Side-chain replacements in a minibinder against translation initiation factor IF-3

This site on translation initiation factor IF-3 from Candidatus Desantisbacteria presents a binder with mixed chemistry: strands bearing aliphatic side chains beside basic ones, loops with exposed backbone groups, and a helical stretch in which leucines lie among charged residues.

Target sequence: MRINEAIRAMEVRVIDETGQQAGVMTVQEALKIAREKGLDLIQIAESAIPPVCKFGEYGKYKYELEKREKLLKKKQRVIEVKEVRIRPQISEHDLQIKMRNIRRFLEEGCRVKINLVFKGRQMEHQELGSKILQRLETELGSLFIVEQQPRLEGTSRIAILAPKR

Starting minibinder, 67 residues: SQAEAYREVKREFAKLSPAAAREVERLESSLRAMGGDLDRESDAEAMIGLLMFQNPEEMEEVIRRLN

A model of the two together, with the target as the first chain:
């Protein structure tokens, strides 16, 4: 979490200590206002452009915010769906890379969307796709439940795996 | 997605009480006044963060319900 001078942006969107908007302003102006109020400037979201920031006492909430941010990130992983695209003719080496990623996403608490992408309508590709799905079950089945069974959607066969625990 | 996550969080947060529902709308209005769009991933992430900072006890309950 970035605060005060660690915030790397030219402009920020500011919410004040009461939860009301303070406006869009430069980081320098926001820091000046925070100092006048005796508060910190705290970056709430990392991906927002301009960043969303809040005035507050970081030290007062540090332990509680870290705990709840950690719990929320864990829940976001369960809510998030990570897509893994696999072509049926994938090499063994590349398949192992995909399998490691799927394992990591499931261990992080994410749902995994398996997207078997077919080029053309060859029966050979459908059989290869089925073997990949069987292999996922064999090697990683203890880590997931099938939230959505494999089904054809356009030129892809889509399955959704949810993590156990 | 963050937008999907926020919609679930909002639904559960608003169920806690009429005051909680008004608080979500108040924070959404503040973000929208600064050009926020809650279908945008980054603004959804920001809303989750704002709820955590402004309403830590309520967010603890929401997280418990979503687990």
């Amino acid at each position: 979490m970035r605060i005060n001078e660690a915030i790397r942006a030219m402009e920020v969107r500011v919410i004040d200590e009461t939860g009301q908007q303070a406006g869009v302003m430069t980081v320098q102006e926001a820091l000046k206002i925070a100092r006048e109020k005796g508060l910190d400037l705290i970056q709430i979201a990392e991906s927002a452009i301009p960043p969303v920031c809040k005035f507050g006492e970081y030290g007062k909430y540090k332990y509680e915010l870290e705990k709840r941010e950690k719990l929320l990130k864990k829940k976001q992983r369960v809510i998030e769906v990570k897509e893994v695209r696999i072509r049926p003719q994938i090499s063994e080496h590349d398949l192992q890379i995909k399998m490691r990623n799927i394992r990591r996403f499931l261990e992080e608490g994410c749902r995994v969307k398996i997207n078997l992408v077919f080029k053309g309508r060859q029966m050979e590709h459908q059989e290869l796709g089925s073997k990949i799905l069987q292999r996922l079950e064999t090697e990683l089945g203890s880590l997931f439940i099938v939230e959505q069974q494999p089904r054809l959607e356009g030129t892809s066969r889509i399955a959704i795996l949810a993590p156990k625990r | 997605s963050q937008a999907e996550a926020y919609r679930e969080v909002k639904r559960e947060f608003a169920k806690l009480s009429p005051a909680a529902a008004r608080e979500v709308e108040r924070l959404e209005s503040s973000l929208r006044a600064m050009g926020g769009d809650l279908d945008r991933e980054s603004d959804a992430e920001a809303m989750i963060g704002l709820l955590m900072f402004q309403n830590p006890e309520e967010m603890e309950e929401v997280i418990r319900r979503l687990n």

All structures and binding outcomes here are computational estimates, and none has been measured. At the start, binder helix 2 lies along target T18 to V24, helix 3 covers the strand surface around target I15 and V52, and helix 4 meets the target helix near its L71. Below, target residues are labelled as such, and all others are the binder's. Each variant is made from the running best and compared with it.

1. S42G, in helix 3, outperforms the starting design in silico. S42 rests against target S47 and A48, whereas glycine only grazes that loop. Hydrogen bonds appear from E45 to the backbone of target E46, from S30 to the backbone of target G19, and from N67 to target K74. Removing the side chain may let the binder settle more closely. G42 is carried forward.

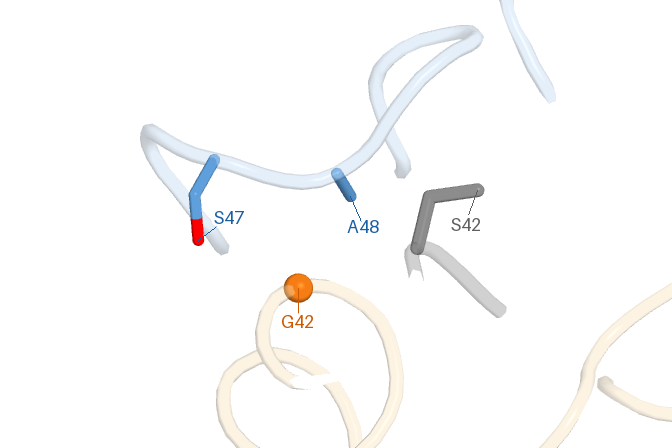
S42G beside target S47 and A48, with the old side chain gray, the new residue orange and target residues blue. In every panel, a dashed line is a polar contact in that particular model; only those that persist from model to model count as bonds in the text.

2. A33H with P56H scores below the running best. Position 33, in helix 2, stays at the fringe of target Q21. In helix 4, H56 replaces the proline's contact with target E64 by hydrogen bonds to target E64 and K67 and contact with target Y63. However, R26 and S30 lose backbone hydrogen bonds at target T18 and G19, which may outweigh those gains. Neither replacement is kept.

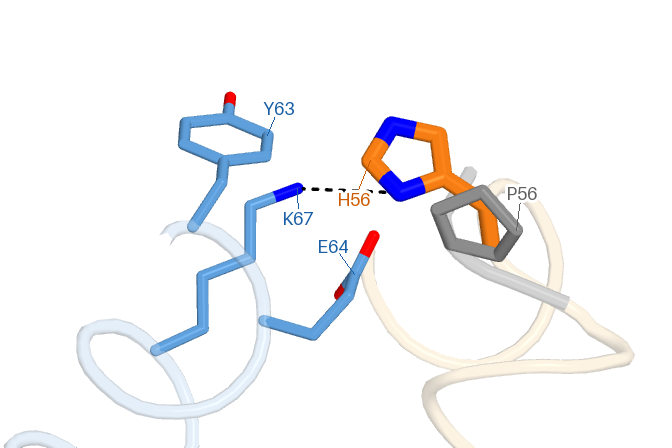
P56H with target Y63, E64 and K67.

3. A5P with F53N is predicted to bind far worse. F53, in helix 3, lies against target I42, K54, G56 and Y61. The smaller, polar asparagine hydrogen bonds to target K54 but no longer reaches target I42 or G56. P5 loses the alanine's contact with target K75 and could distort helix 1. Lost nonpolar burial and helix strain are both plausible causes, and the pair is discarded.

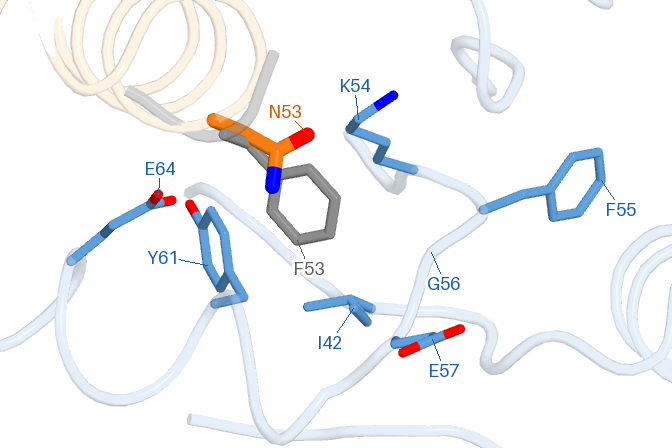
F53N among target residues including I42, K54, G56 and Y61.

4. E60D leaves the modelled interaction about as strong as before. The shorter acid keeps the salt bridge from helix 4 to target K67, although it sits near the like charge of target E64. Helix 2 gains contact with target Q20 and Q21 while losing some with target G19, shifts that may cancel. The running best retains E60.

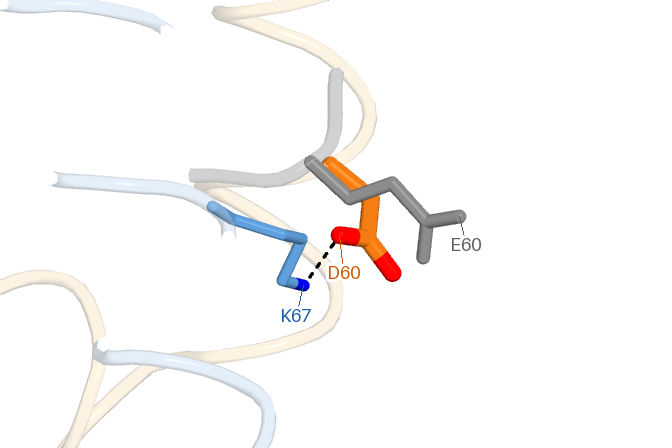
E60D beside target K67.

5. Q2M is predicted to be harmless but brings no gain. Q2, in helix 1, touches target L72, while methionine finds no stable partner. This contact near the chain's beginning appears to contribute little, and the replacement is not adopted.

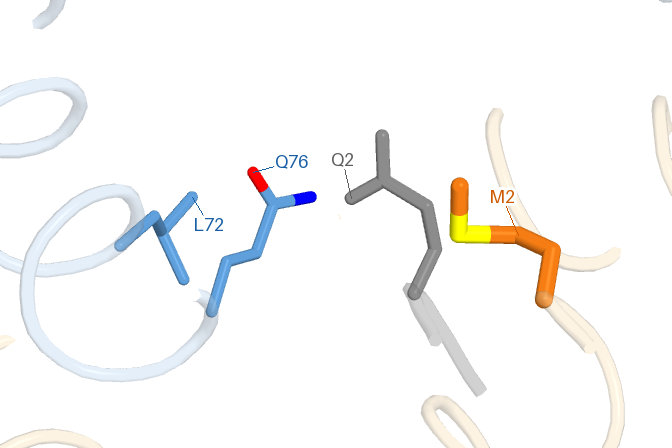
Q2M with target L72 and Q76.

6. Q2N with N67Q scores level with the running best. N2 preserves the contact with target L72, while the longer amide at position 67 loses the hydrogen bond to target K74. E45 gains a salt bridge with target R68 but gives up a bond to the backbone of target S47. The exchanges seem to balance, and the running best is unchanged.

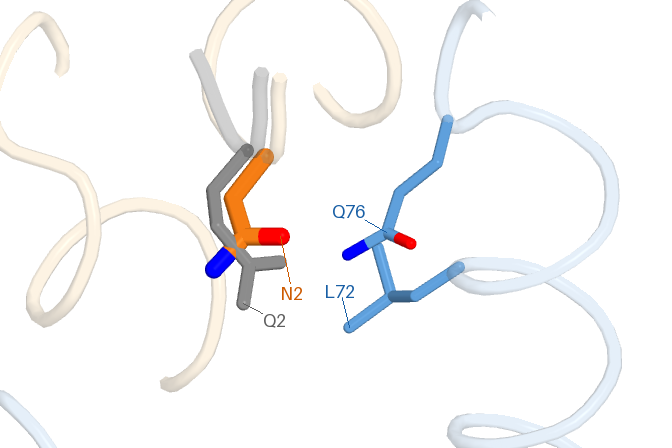
Q2N with target L72 and Q76.

7. With M34L and G49K, the modelled interaction gets stronger. L34, in helix 2, keeps the methionine's contacts with target R13, I15, Q21 and G23 but not those with target V14 and V24. In helix 3, G49 scarcely reaches the target, whereas K49 lies along target M1 and I44, hydrogen bonds to the latter's backbone and forms a salt bridge with target E69. Lysine suits such a spot, with a hydrocarbon stem for the nonpolar surface and a charged tip for the acid. The effects are not separated, and both replacements are carried forward.

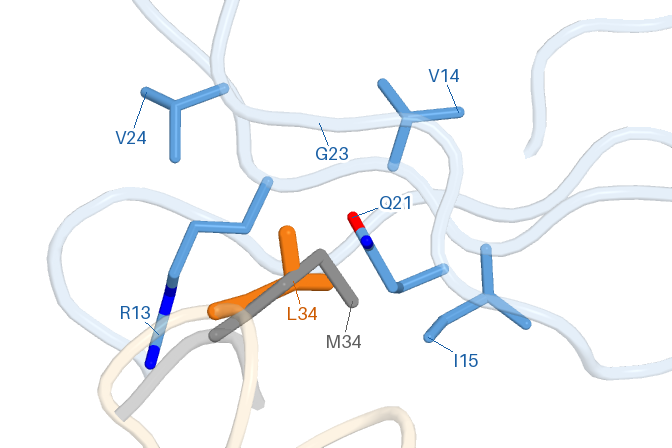
M34L with target R13, V14, I15, Q21, G23 and V24.

8. L31S underperforms by a wide margin in silico. L31, in helix 2, covers target V52. The serine variant yields no reliable model of the complex, so its contacts cannot be described. A small hydroxyl side chain probably cannot replace leucine against this nonpolar strand residue, and it may also weaken the binder's own core. L31 stays.

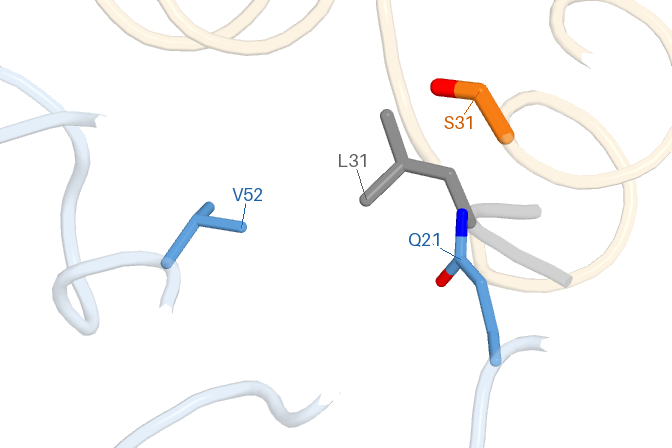
L31S with target Q21 and V52.

9. Q2P with K49G is predicted to bind worse. Glycine gives up the lysine's contacts with target M1, I44 and E69, and proline removes the hydrogen bond that Q2 now makes to target Q76. Earlier changes at position 2 make little difference, which points toward the lysine as the costlier loss, although proline may carry its own penalty. Both are rejected.

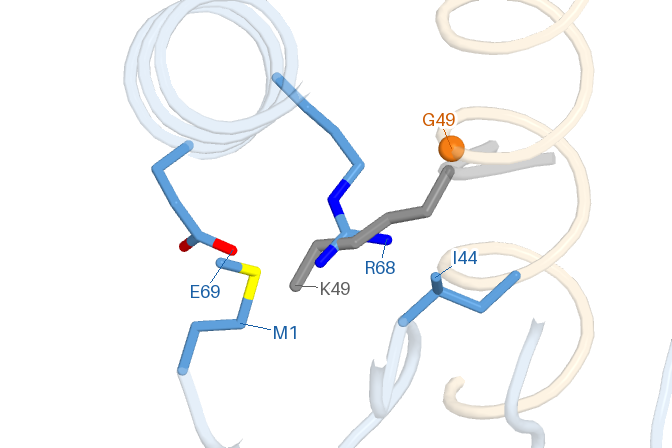
K49G with target M1, I44, R68 and E69.

10. E60D with N67A scores above the running best. E60 now pairs with target R68, and aspartate keeps that salt bridge while also fitting against the arginine. Position 67 only brushes target K75 in either form. New hydrogen bonds link A5 and E8 to target Q76, and I63 to target K75. E60D alone is neutral in variant 4, so the gain could reflect its changed surroundings, the alanine, or both. Both replacements join the running best.

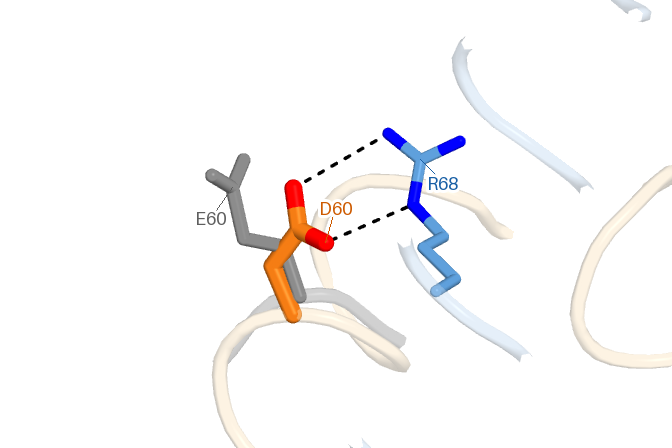
E60D beside target R68.

11. S30R is predicted to be very harmful. S30, in helix 2, nestles against target Q20 and Q21 and hydrogen bonds to the backbone of target G19 and Q21. Arginine bonds to the backbone of target Q20 instead, while R26 loses its bond to target T18 and L27 leaves target G19. The long side chain probably cannot fit where the helix approaches this loop so closely. S30 is retained.

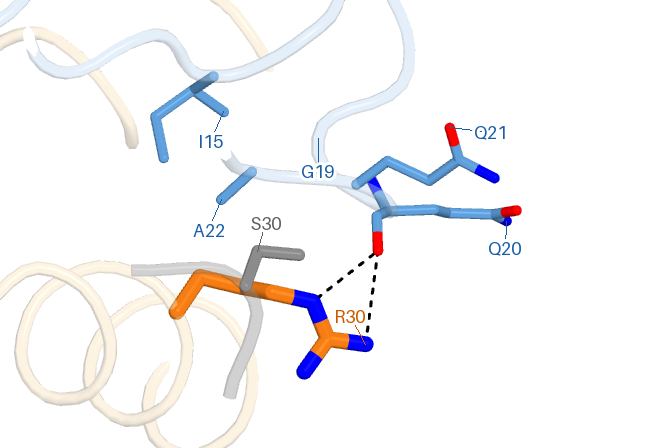
S30R with target I15 and G19 through A22.

12. L66I with A67N makes no clear difference to predicted binding. At the end of helix 4, isoleucine touches target K75 as leucine does and adds a hydrogen bond to it through its own backbone. N67 has no persistent contact, where A67 has only a marginal one. This tolerance cautions against crediting alanine alone for variant 10. Neither replacement is taken up.

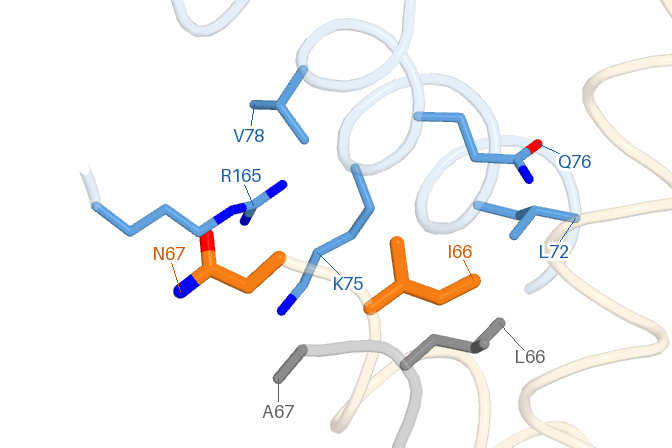
L66I and A67N with target L72, K75, Q76, V78 and R165.

13. With F53Y and P56K, the modelled interaction gets weaker. Tyrosine keeps the ring's contacts with target I42, K54 and L65 but loses target M1 and I44, perhaps because its hydroxyl fits poorly in this largely nonpolar patch. K56 reaches target Y61 and R68, bringing a positive charge toward an arginine that proline hardly meets. Either change could be responsible, and both are dropped.

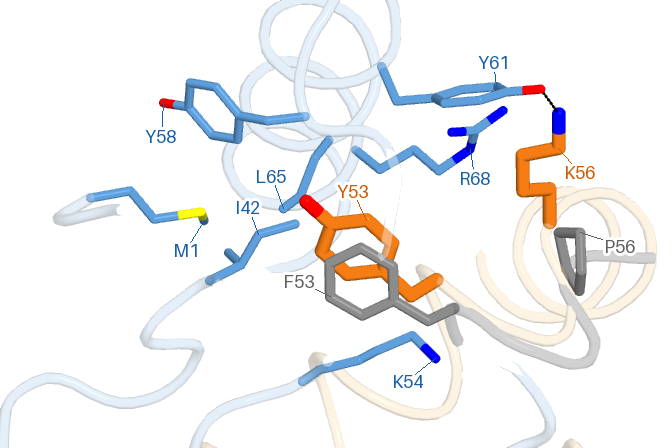
F53Y and P56K with target residues including M1, I42, K54, Y61, L65 and R68.

14. R26T with D43S scores far below the running best. Threonine, in helix 2, does not reproduce the arginine's hydrogen bond to the backbone of target T18. Serine, in helix 3, removes the salt bridge with target R13, possibly leaving the nearby positive charge of binder R40 less well offset. The share of each loss is unknown, and R26 and D43 remain.

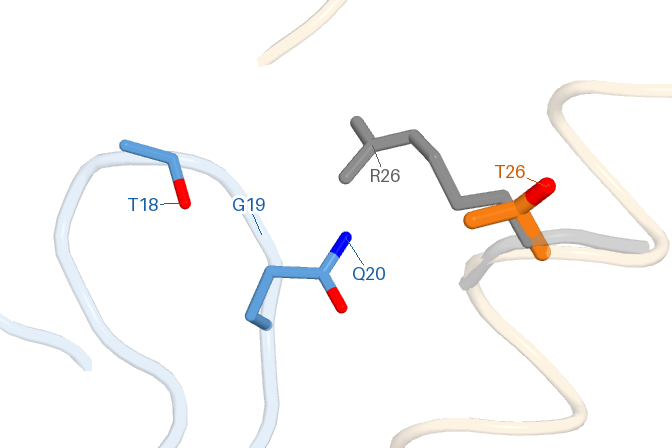
R26T with target T18, G19 and Q20.

15. L27R with E45D underperforms in silico. R27 keeps the leucine's contact with target G19 and bonds to the backbone of target T18 and G19, but R26 and S30 lose bonds to the same loop. D45 gives up the glutamate's contacts with target A45, E46 and S47 and sits near the like charge of target E69. Competition for the loop and a poorly placed acid may both contribute, and neither replacement is kept.

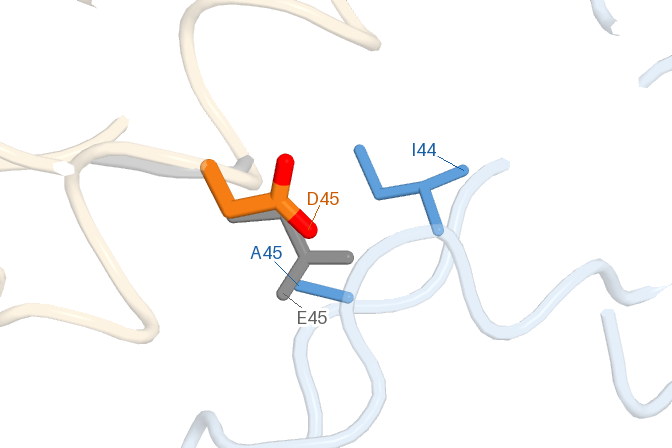
E45D with target I44 and A45, the old binder superimposed on the new pose.

16. G36D with A67D is predicted to bind worse. D67 turns a glancing contact with target K75 into a salt bridge, yet the hydrogen bonds from A5 and E8 to target Q76 disappear. G36 lies at the edge of target R13, and D36 finds no lasting partner. The loop after helix 2 may need glycine's flexibility, though the contacts do not establish this. The pair is set aside.

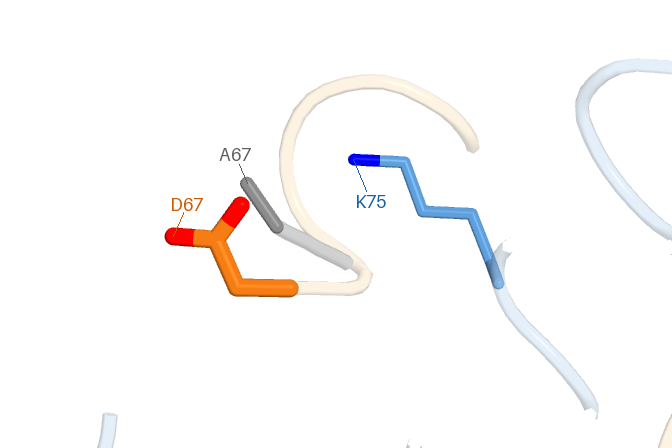
A67D beside target K75, the old binder superimposed on the new pose.

17. L27V scores below the running best. L27, in helix 2, lies over target G19, where the lack of a side chain leaves the backbone accessible. Valine makes no consistent contact, probably because it is too short, and its branching close to the backbone is also less suited to a helix. L27 is retained.

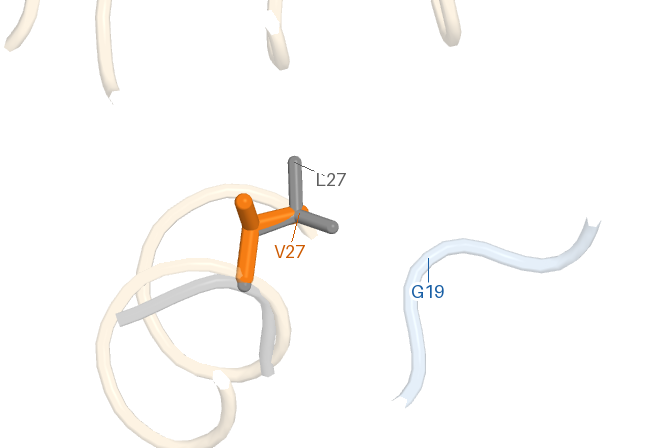
L27V beside target G19.

The overall best is variant 10, which carries M34L, S42G, G49K, E60D and N67A and is predicted to bind far better than the start, with a confidently modelled interface.

Final sequence: SQAEAYREVKREFAKLSPAAAREVERLESSLRALGGDLDREGDAEAMIKLLMFQNPEEMDEVIRRLA

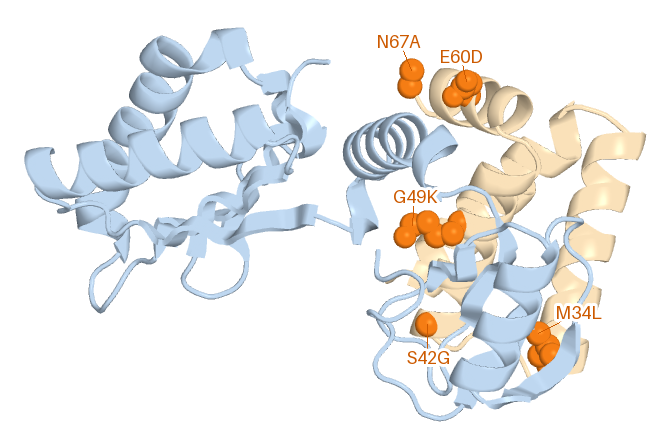
The final complex, with the target pale blue, the binder pale orange and side chains that differ from the start shown as orange spheres.

The predictions favor a nonpolar center laid over the target's strands: L31 on target V52, L34 and L50 on target I15, and F53 among target M1, I42, I44 and L65. Beside it, they favor lysine at position 49, spanning target I44 and E69, although that evidence comes from paired replacements. Against the target loop from T18 to Q21, they favor leucine's reach at position 27 and a small hydrogen-bonding serine at position 30. Opposite target S47 and A48, glycine is preferred to serine at position 42.

Around this center, the favored design has R26 bonded to the backbone of target T18, E45 bonded to target S47, and the acids D43 and D60 paired with target R13 and R68, respectively. Positions 2, 66 and 67 tolerate several uncharged replacements. The predictions argue most directly against a small polar residue at position 31, bulk at position 30 and a shorter side chain at position 27. Less directly, they argue against adding polarity at position 53 or shortening R26 and D43 together. A new hydrogen bond or salt bridge is not enough to improve predicted binding, particularly when existing contacts with the target's loops are lost in exchange.